The target is a cupin domain protein from Gammaproteobacteria.

Target sequence: MSINKIASALSELPEIWSERVHEYDLVLGIFDGSGYNLTFMNAGDRNVKHHHETYDAKLCFISGRGKVLIGDYFLEFNDGTTINVPKKTVHQIVCETDTLMLTIQNPATTFSDKGWKDIVFDEPLF

Starting minibinder sequence: MIKLKGFLFDLDDPEDKENKKRLKVLRELGKDEKAVSNLFQIAKNNEDPTIALAAFEALLYVAPDEARKDAIEYIKKHGLEEYYEEFEQ

Computed backbone of the complex, before any changes:
């Protein structure tokens, strides 16, 4: 119920939506060289399989259920799950439910209205 | 008020367009009791200070009265005082 209001608030900010990966990403800031973002994905959706050349990612699932492909295996997530994704590792988030996460990039990377600068797609884009 | 040094945005700057977006989303997050509870669990139970500090930073904006004591305790336990301003209370 209340997560739908977070999704609604994010959807009113179209410059935060990434068509390339089907995510809403809101940059919160940079601390000690790491970038911090709030990320939302819709129930039943997935991002594109991809990897990052220069940074390690940490996915901190605030609310939601689903799985993350990491290399050749899946890890299940639910509320409170944290998952580390090393640089150069193919990954994909597959959401069963509406999913809200705090994502951390080390080192920080550039995000623009065109999406993440350091992203390499490992399957066709949407 | 407890602030992280070096955070890019300053939520006290009313003219920053990006802060208006962040505040809108953070206000809705703070109304979600389950999400706030889950953020507390992430912050308090995480050995990685990068994750814990990110979660506490979000909590200090969305539920400051509830988060202040726990954030201060985490900061002191892990020797992180250099990242925060001292607040009089």
């Amino acid at each position: 119920m209340s997560i739908n209001k977070i999704a609604s608030a994010l959807s009113e900010l179209p410059e935060i939506w990434s068509e390339r990966v089907h995510e809403y990403d809101l940059v919160l800031g940079i601390f000690d060289g790491s970038g911090y973002n709030l990320t939302f994905m819709n129930a039943g959706d997935r991002n594109v399989k991809h990897h990052h050349e220069t940074y390690d990612a940490k996915l901190c699932f605030i609310s939601g259920r689903g799985k993350v492909l990491i290399g050749d295996y899946f890890l299940e997530f639910n509320d409170g799950t944290t998952i580390n994704v090393p640089k150069k590792t193919v990954h994909q988030i597959v959401c069963e439910t509406d999913t809200l996460m705090l994502t951390i990039q080390n080192p920080a990377t550039t995000f623009s209205d065109k999406g993440w600068k350091d992203i390499v797609f490992d399957e066709p884009l949407f | 008020m407890i602030k992280l040094k070096g955070f890019l945005f300053d939520l006290d700057d009313p003219e920053d367009k990006e802060n208006k977006k962040r505040l809108k989303v953070l206000r809705e997050l703070g109304k979600d009791e389950k999400a706030v509870s889950n953020l507390f669990q992430i912050a308090k139970n995480n050995e990685d200070p990068t994750i814990a500090l990110a979660a506490f930073e979000a909590l200090l904006y969305v539920a400051p009265d509830e988060a202040r004591k726990d954030a201060i305790e985490y900061i002191k336990k892990h020797g992180l005082e250099e990242y925060y301003e001292e607040f009089e209370q």

All structures here are computed, and the effect of each mutation is inferred from those predictions rather than measured.

## Variant 1: N38Q

In the starting design, the first parent, N38 of helix 2 hydrogen-bonds to the target's I62 backbone and D79 and rests against both residues. The N38Q variant's predicted affinity sinks far below the parent's. No reliable binding pose emerges. Glutamine keeps the amide but adds a methylene, which may carry it past its hydrogen-bonding partners.

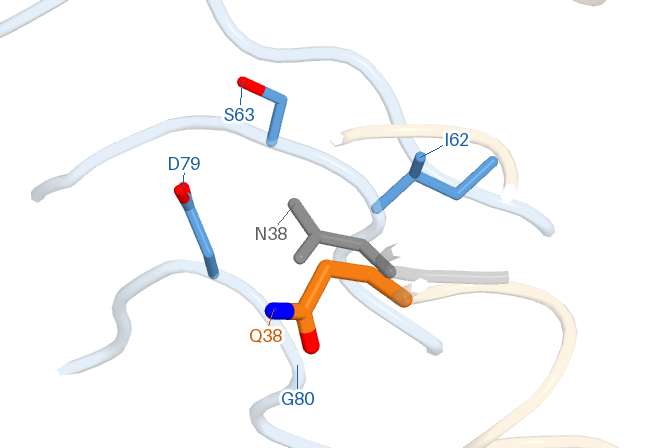
N38Q near target I62, S63, D79 and G80, with the old side chain in gray, the new one in orange and target residues in blue. In every panel, a dashed line is a polar contact in that particular model; the text goes by what most predictions agree on, which may be fewer bonds.

## Variant 2: F9I, D48S, I51A

The binder's loop residue F9 lies against target L28, D48 forms a salt bridge with target K58, and I51 of helix 3 covers target K58, C60 and I104. Carrying F9I, D48S and I51A, the binder is predicted to underperform the parent. I9 still meets L28, but S48 only grazes K58, and A51 retains K58 alone. The lost charge pair and reduced nonpolar surface are both plausible causes, though their effects cannot be separated.

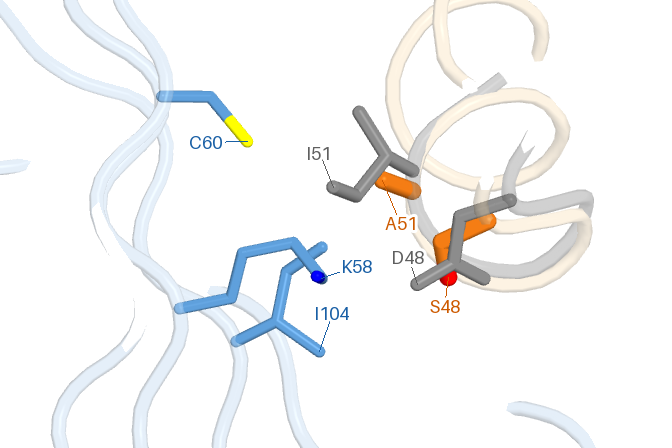
I51A and D48S beside target K58, C60 and I104.

## Variant 3: K34R

K34, in binder helix 2, makes a salt bridge with the target's loop residue D79. K34R probably yields a much worse binder. The complex cannot be modelled with confidence, although the positive charge is conserved. Arginine's broader tip may fit poorly here, but no contacts are available to confirm this.

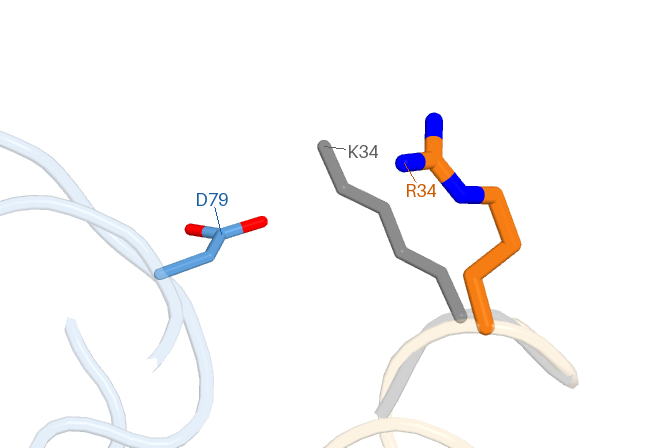
K34R and target D79, with the variant laid onto the parent's pose.

## Variant 4: L39I

L39, also in helix 2, sits against target I62. In the L39I variant, predicted recognition of the target is far poorer than in the parent. The binder has no dependable placement. Isoleucine is equally large but branches next to the backbone, which could disturb the helix or its fit against I62.

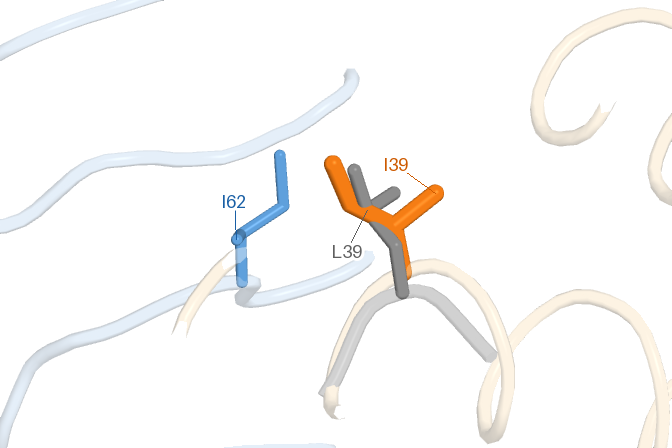
L39I next to target I62.

## Variant 5: I51W

Binder I51 contacts K58, C60 and I104 on the target's strands. According to the modelling, I51W decreases binding. Tryptophan reaches the same residues, but the salt bridge from binder D48 to target K58 disappears, as does the close packing of binder N38 with target D79. The large ring may displace neighboring interactions.

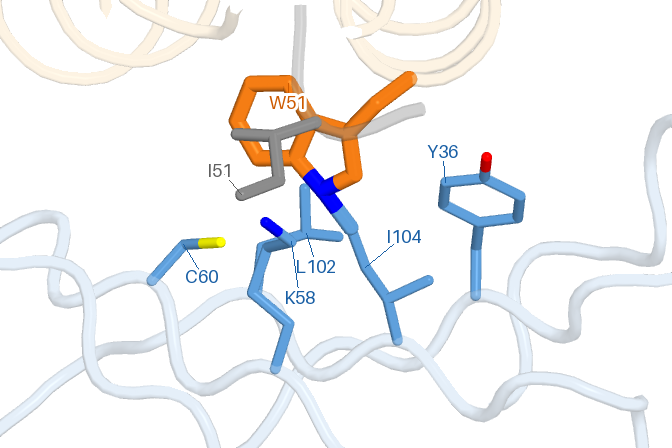
I51W among target Y36, K58, C60, L102 and I104.

## Variant 6: K5V

K5, in the binder's N-terminal loop, only brushes target F31. The predicted effect of K5V on binding is negative. Valine is just as marginal at F31, while binder L8, D48 and I51 lose their contacts with target G29, K58 and C60, respectively. Nothing at the mutated position explains these losses.

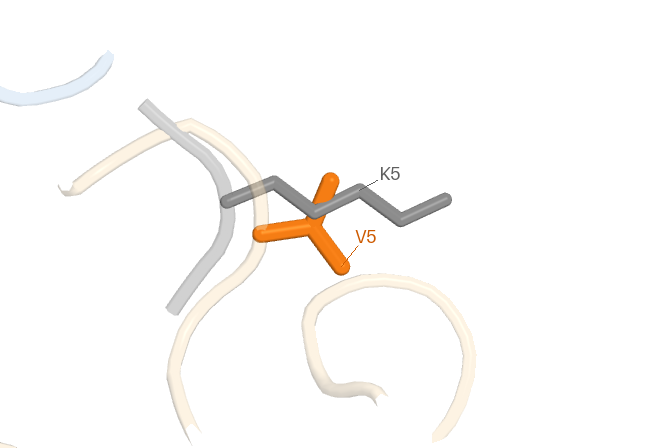
K5V, with no target residue close enough to be drawn.

## Variant 7: K21L

K21, in binder helix 1, lies against target L13 and E15 and forms a salt bridge with the latter. The K21L variant's affinity probably rises above the parent's. Leucine gives up the salt bridge and settles against target E12 and L13, while binder L8 leaves target G29. A nonpolar group beside L13 seems worth more than a charge pair that may be exposed to water. This variant becomes the parent.

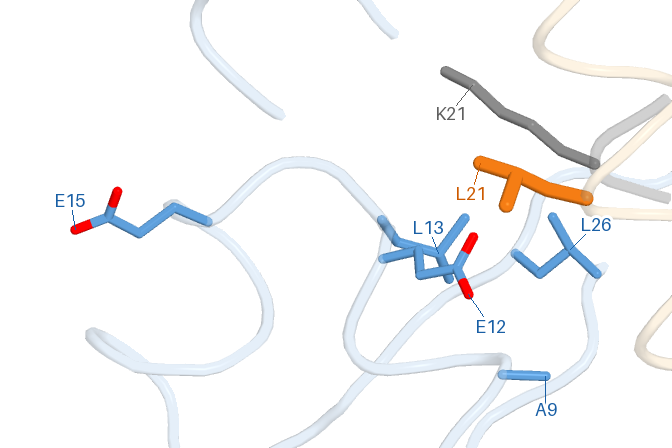
K21L with target A9, E12, L13, E15 and L26.

## Variant 8: K5I, G6D, K24I

In the parent's N-terminal loop, K5 has no persistent target contact and G6 skims target I30. K24 of helix 1 touches target A9 and pairs with the charge of target E12. With K5I, G6D and K24I, the binder is expected to fall far short of the parent. No credible pose is found. Removing the salt bridge or restricting a flexible glycine could be responsible, but no mutation is isolated.

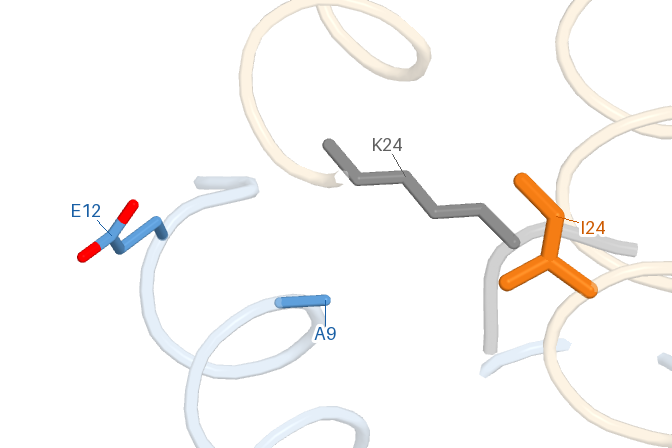
K24I facing target A9 and E12.

## Variant 9: F7P

The binder's loop residue F7 rests against target F31. F7P is probably a much weaker binder. Proline makes no lasting contact, and the pose shifts. Binder L8, F9 and L21 lose target I30, L28 and E12, respectively. Binder E18 and L21 gain target L26 and L10, but binder K31 approaches the like-charged target K5. Losing the aromatic ring and constraining the backbone probably combine to dislodge the loop.

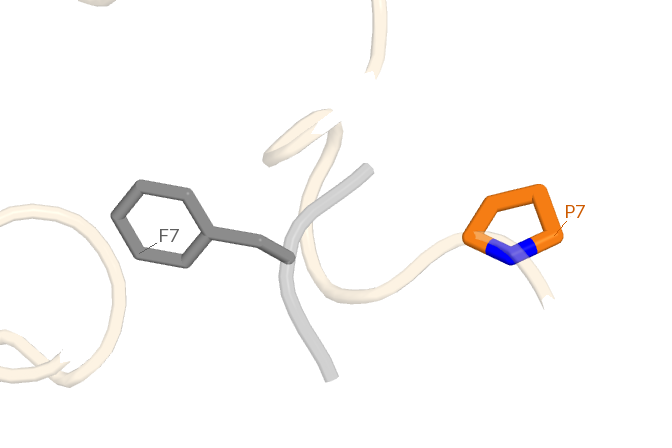
F7P, with the old binder laid onto the new pose and no target residue close enough to be drawn.

## Variant 10: T50Q

T50, in binder helix 3, sits against target Y36 and I104, and its backbone hydrogen-bonds to Y36. In the T50Q variant, modelled recognition of the target is poorer than in the parent. Glutamine hydrogen-bonds to target S34 and Y36, and binder I42 gains target C60, but position 50 no longer packs with Y36 or I104. The neutral hydrogen bonds apparently do not repay that loss.

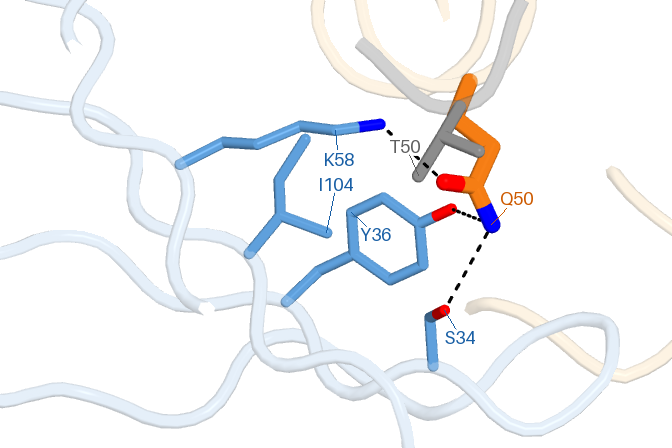
T50Q with target S34, Y36, K58 and I104.

## Variant 11: L21E, A35S, D48R

Binder L21 contacts target E12 and L13, A35 of helix 2 lightly touches target I62, and D48 pairs with target K58. Together, L21E, A35S and D48R sharply decrease computed binding. E21 keeps only L13, S35 remains peripheral, and R48 merely grazes target S34 and N106. Binder K24, N38 and I51 also lose some packing. Charge mismatch is a likely contributor, since the mutations put an acid near target E12 and a base where K58 had an acidic partner, but the blame cannot be divided.

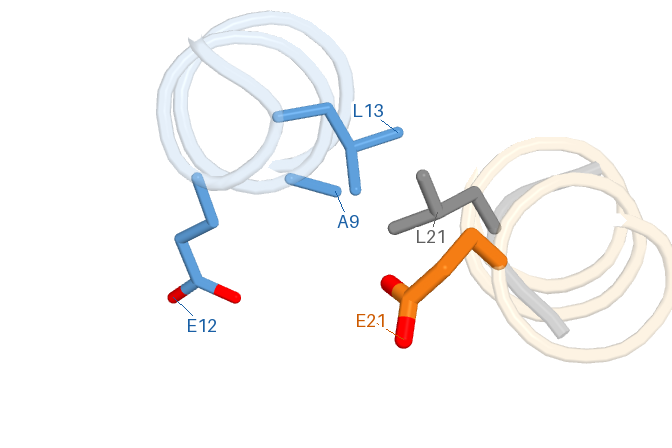
L21E near target A9, E12 and L13.

## Variant 12: L8I

L8, in the binder's N-terminal loop, lies against target I30. The predicted effect of L8I on binding is roughly neutral. Isoleucine keeps that contact and adds a backbone-to-backbone hydrogen bond with I30, while binder I42 gains target C60. The loop seems to accept either isomer, and the parent is retained.

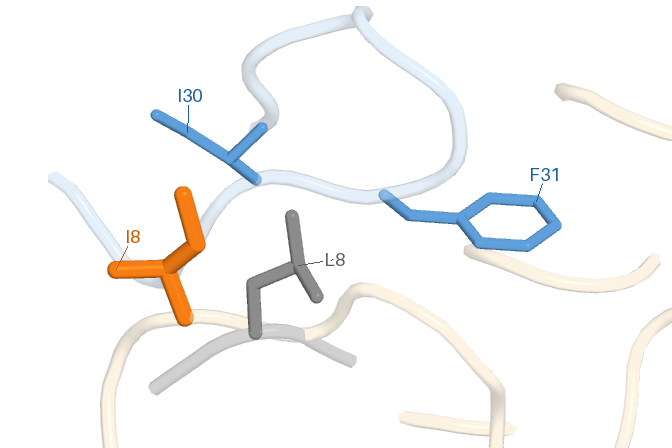
L8I beside target I30 and F31.

## Variant 13: D12S

The binder's loop residue D12 has no consistent contact with the target. The D12S variant's affinity probably exceeds the parent's. Serine makes no steady contact either, but binder L8 moves from target I30 to F31 and Y36, and binder F9 also reaches Y36. Binder L21 and I51 lose target E12 and I104, respectively. The benefit is presumably indirect, perhaps through a change in the loop's shape. D12S is carried forward.

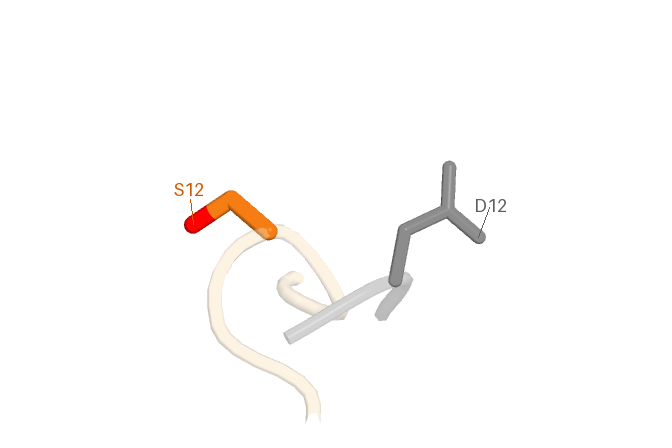
D12S, with the old binder laid onto the new pose and no target residue close enough to be drawn.

## Variant 14: E28A, L39N, I42R

E28 of binder helix 1 rests against target K5 and I6. In helix 2, L39 meets target I62, and I42 meets target C60 and G80. The binder carrying E28A, L39N and I42R is predicted to do far worse than the parent. Its position on the target is unresolved. Placing polar and charged groups on the nonpolar patch around C60 and I62 is a likely cause, although E28A may contribute.

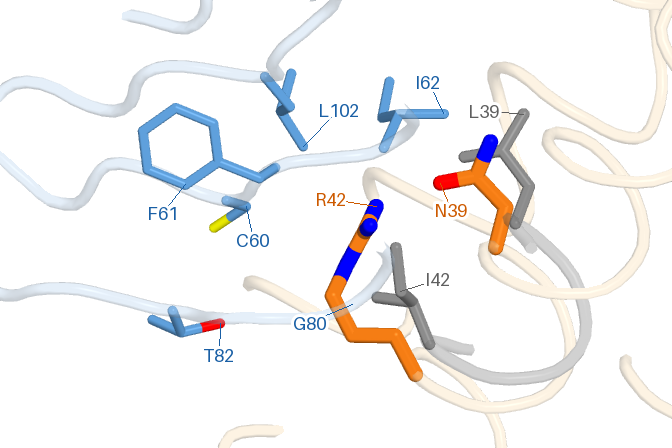
I42R and L39N with target C60, F61, I62, G80, T82 and L102.

## Variant 15: H78K

H78, in binder helix 4, makes no sustained contact with the target. H78K probably gives a worse binder. Lysine is no more engaged, yet binder F9 loses target Y36, binder K24 loses packing with target E12, and a backbone hydrogen bond between binder D10 and target L28 disappears. The contacts do not show how this mutation causes those changes.

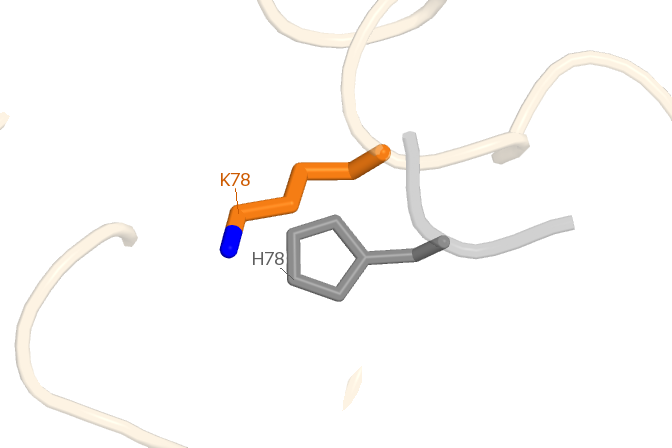
H78K, with the old binder laid onto the new pose and no target residue close enough to be drawn.

## Variant 16: L8I, E18L, A58I

Binder L8 now lies against target F31 and Y36, E18 of helix 1 is close to the like-charged target E15, and A58 of helix 3 has no regular target contact. With L8I, E18L and A58I, predicted recognition of the target improves over the parent. I8 contacts target L28, L18 brushes target L26 and V27, and I58 just reaches target L28, L38 and L102. Binder F9 loses target Y36, and binder D10 loses its backbone bond to L28.

Relief of charge repulsion and added nonpolar surface may outweigh these losses. L8I alone was about neutral in an earlier parent, which points toward the other mutations without isolating either. All three are carried forward.

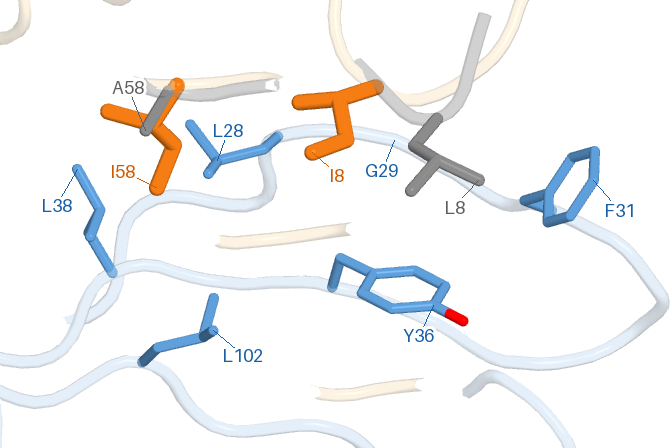
L8I and A58I with target L28, G29, F31, Y36, L38 and L102.

## Variant 17: L18K, T50E, Y83L

Binder L18 skims target L26 and V27, T50 contacts target Y36 and I104, and the loop residue Y83 rests against target F31. According to the modelling, L18K, T50E and Y83L together leave binding about unchanged. K18 only grazes target L13, and L83 has little contact with F31. E50 hydrogen-bonds to target S34, forms a salt bridge with target K58 and stays against I104. That charge pair, unavailable to glutamine in T50Q, may offset the reduced packing. The parent is retained.

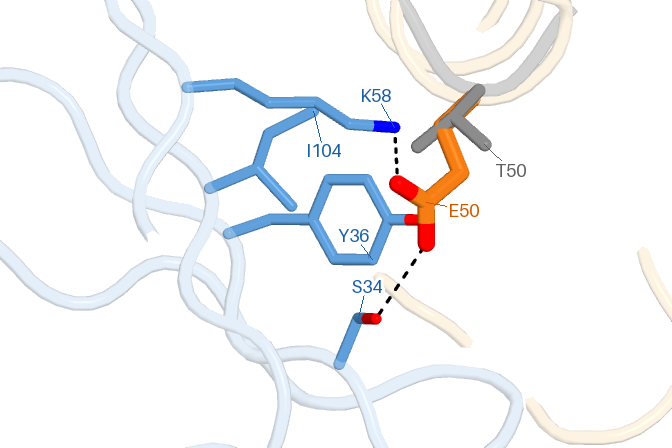
T50E with target S34, Y36, K58 and I104.

## The final design

The best design is variant 16, which differs from the start by L8I, D12S, E18L, K21L and A58I. Its interface is modelled with confidence, and its predicted binding is far better than that of the starting design.

Final sequence: MIKLKGFIFDLSDPEDKLNKLRLKVLRELGKDEKAVSNLFQIAKNNEDPTIALAAFEILLYVAPDEARKDAIEYIKKHGLEEYYEEFEQ

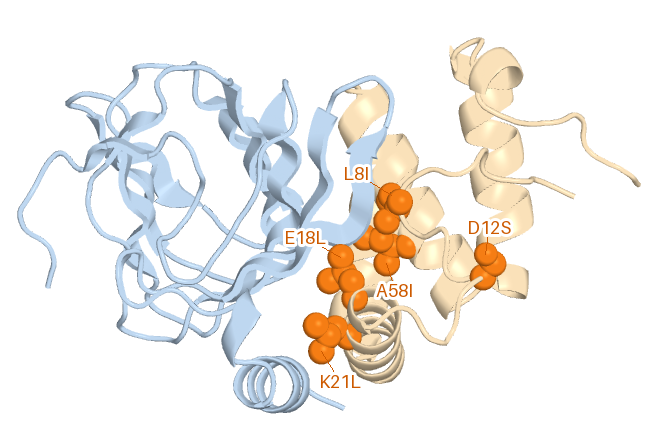
The final complex, with the target in pale blue, the binder in pale orange and the side chains that differ from the start as orange spheres.

## What the target wants from a binder

The predictions favor nonpolar side chains along the target's strands and adjoining helix. Binder F7 and Y83 meet target F31, I8 and F9 meet L28, and T50 and A54 meet Y36. In helix 1, L21, V25 and L29 cover target L13, L26, L10 and I6, with leucine preferred to lysine at position 21. Binder L39, I42 and I51 cover the patch around target C60 and I62. Shape appears to matter here, since position 39 prefers leucine to isoleucine and position 51 prefers isoleucine to tryptophan.

The favored polar contacts are specific: asparagine at binder position 38 for the target's I62 backbone and D79, and lysine at 34 for D79. Even close substitutes fare badly at both. The best design also keeps binder R22 bonded to the backbone of target V27 and L28, K24 paired with target E12, and D48 paired with target K58, though none is tested alone. Serine is favored over aspartate at binder position 12, despite making no steady contact.

The predictions argue against proline at binder position 7 and glutamine at 50. Less certainly, because the evidence comes from combined mutations, they disfavor acids near target E12 and E15, a base at binder position 48, and polar groups at 39 and 42. Positions with little or no target contact also need care, as K5V and H78K both lower predicted binding.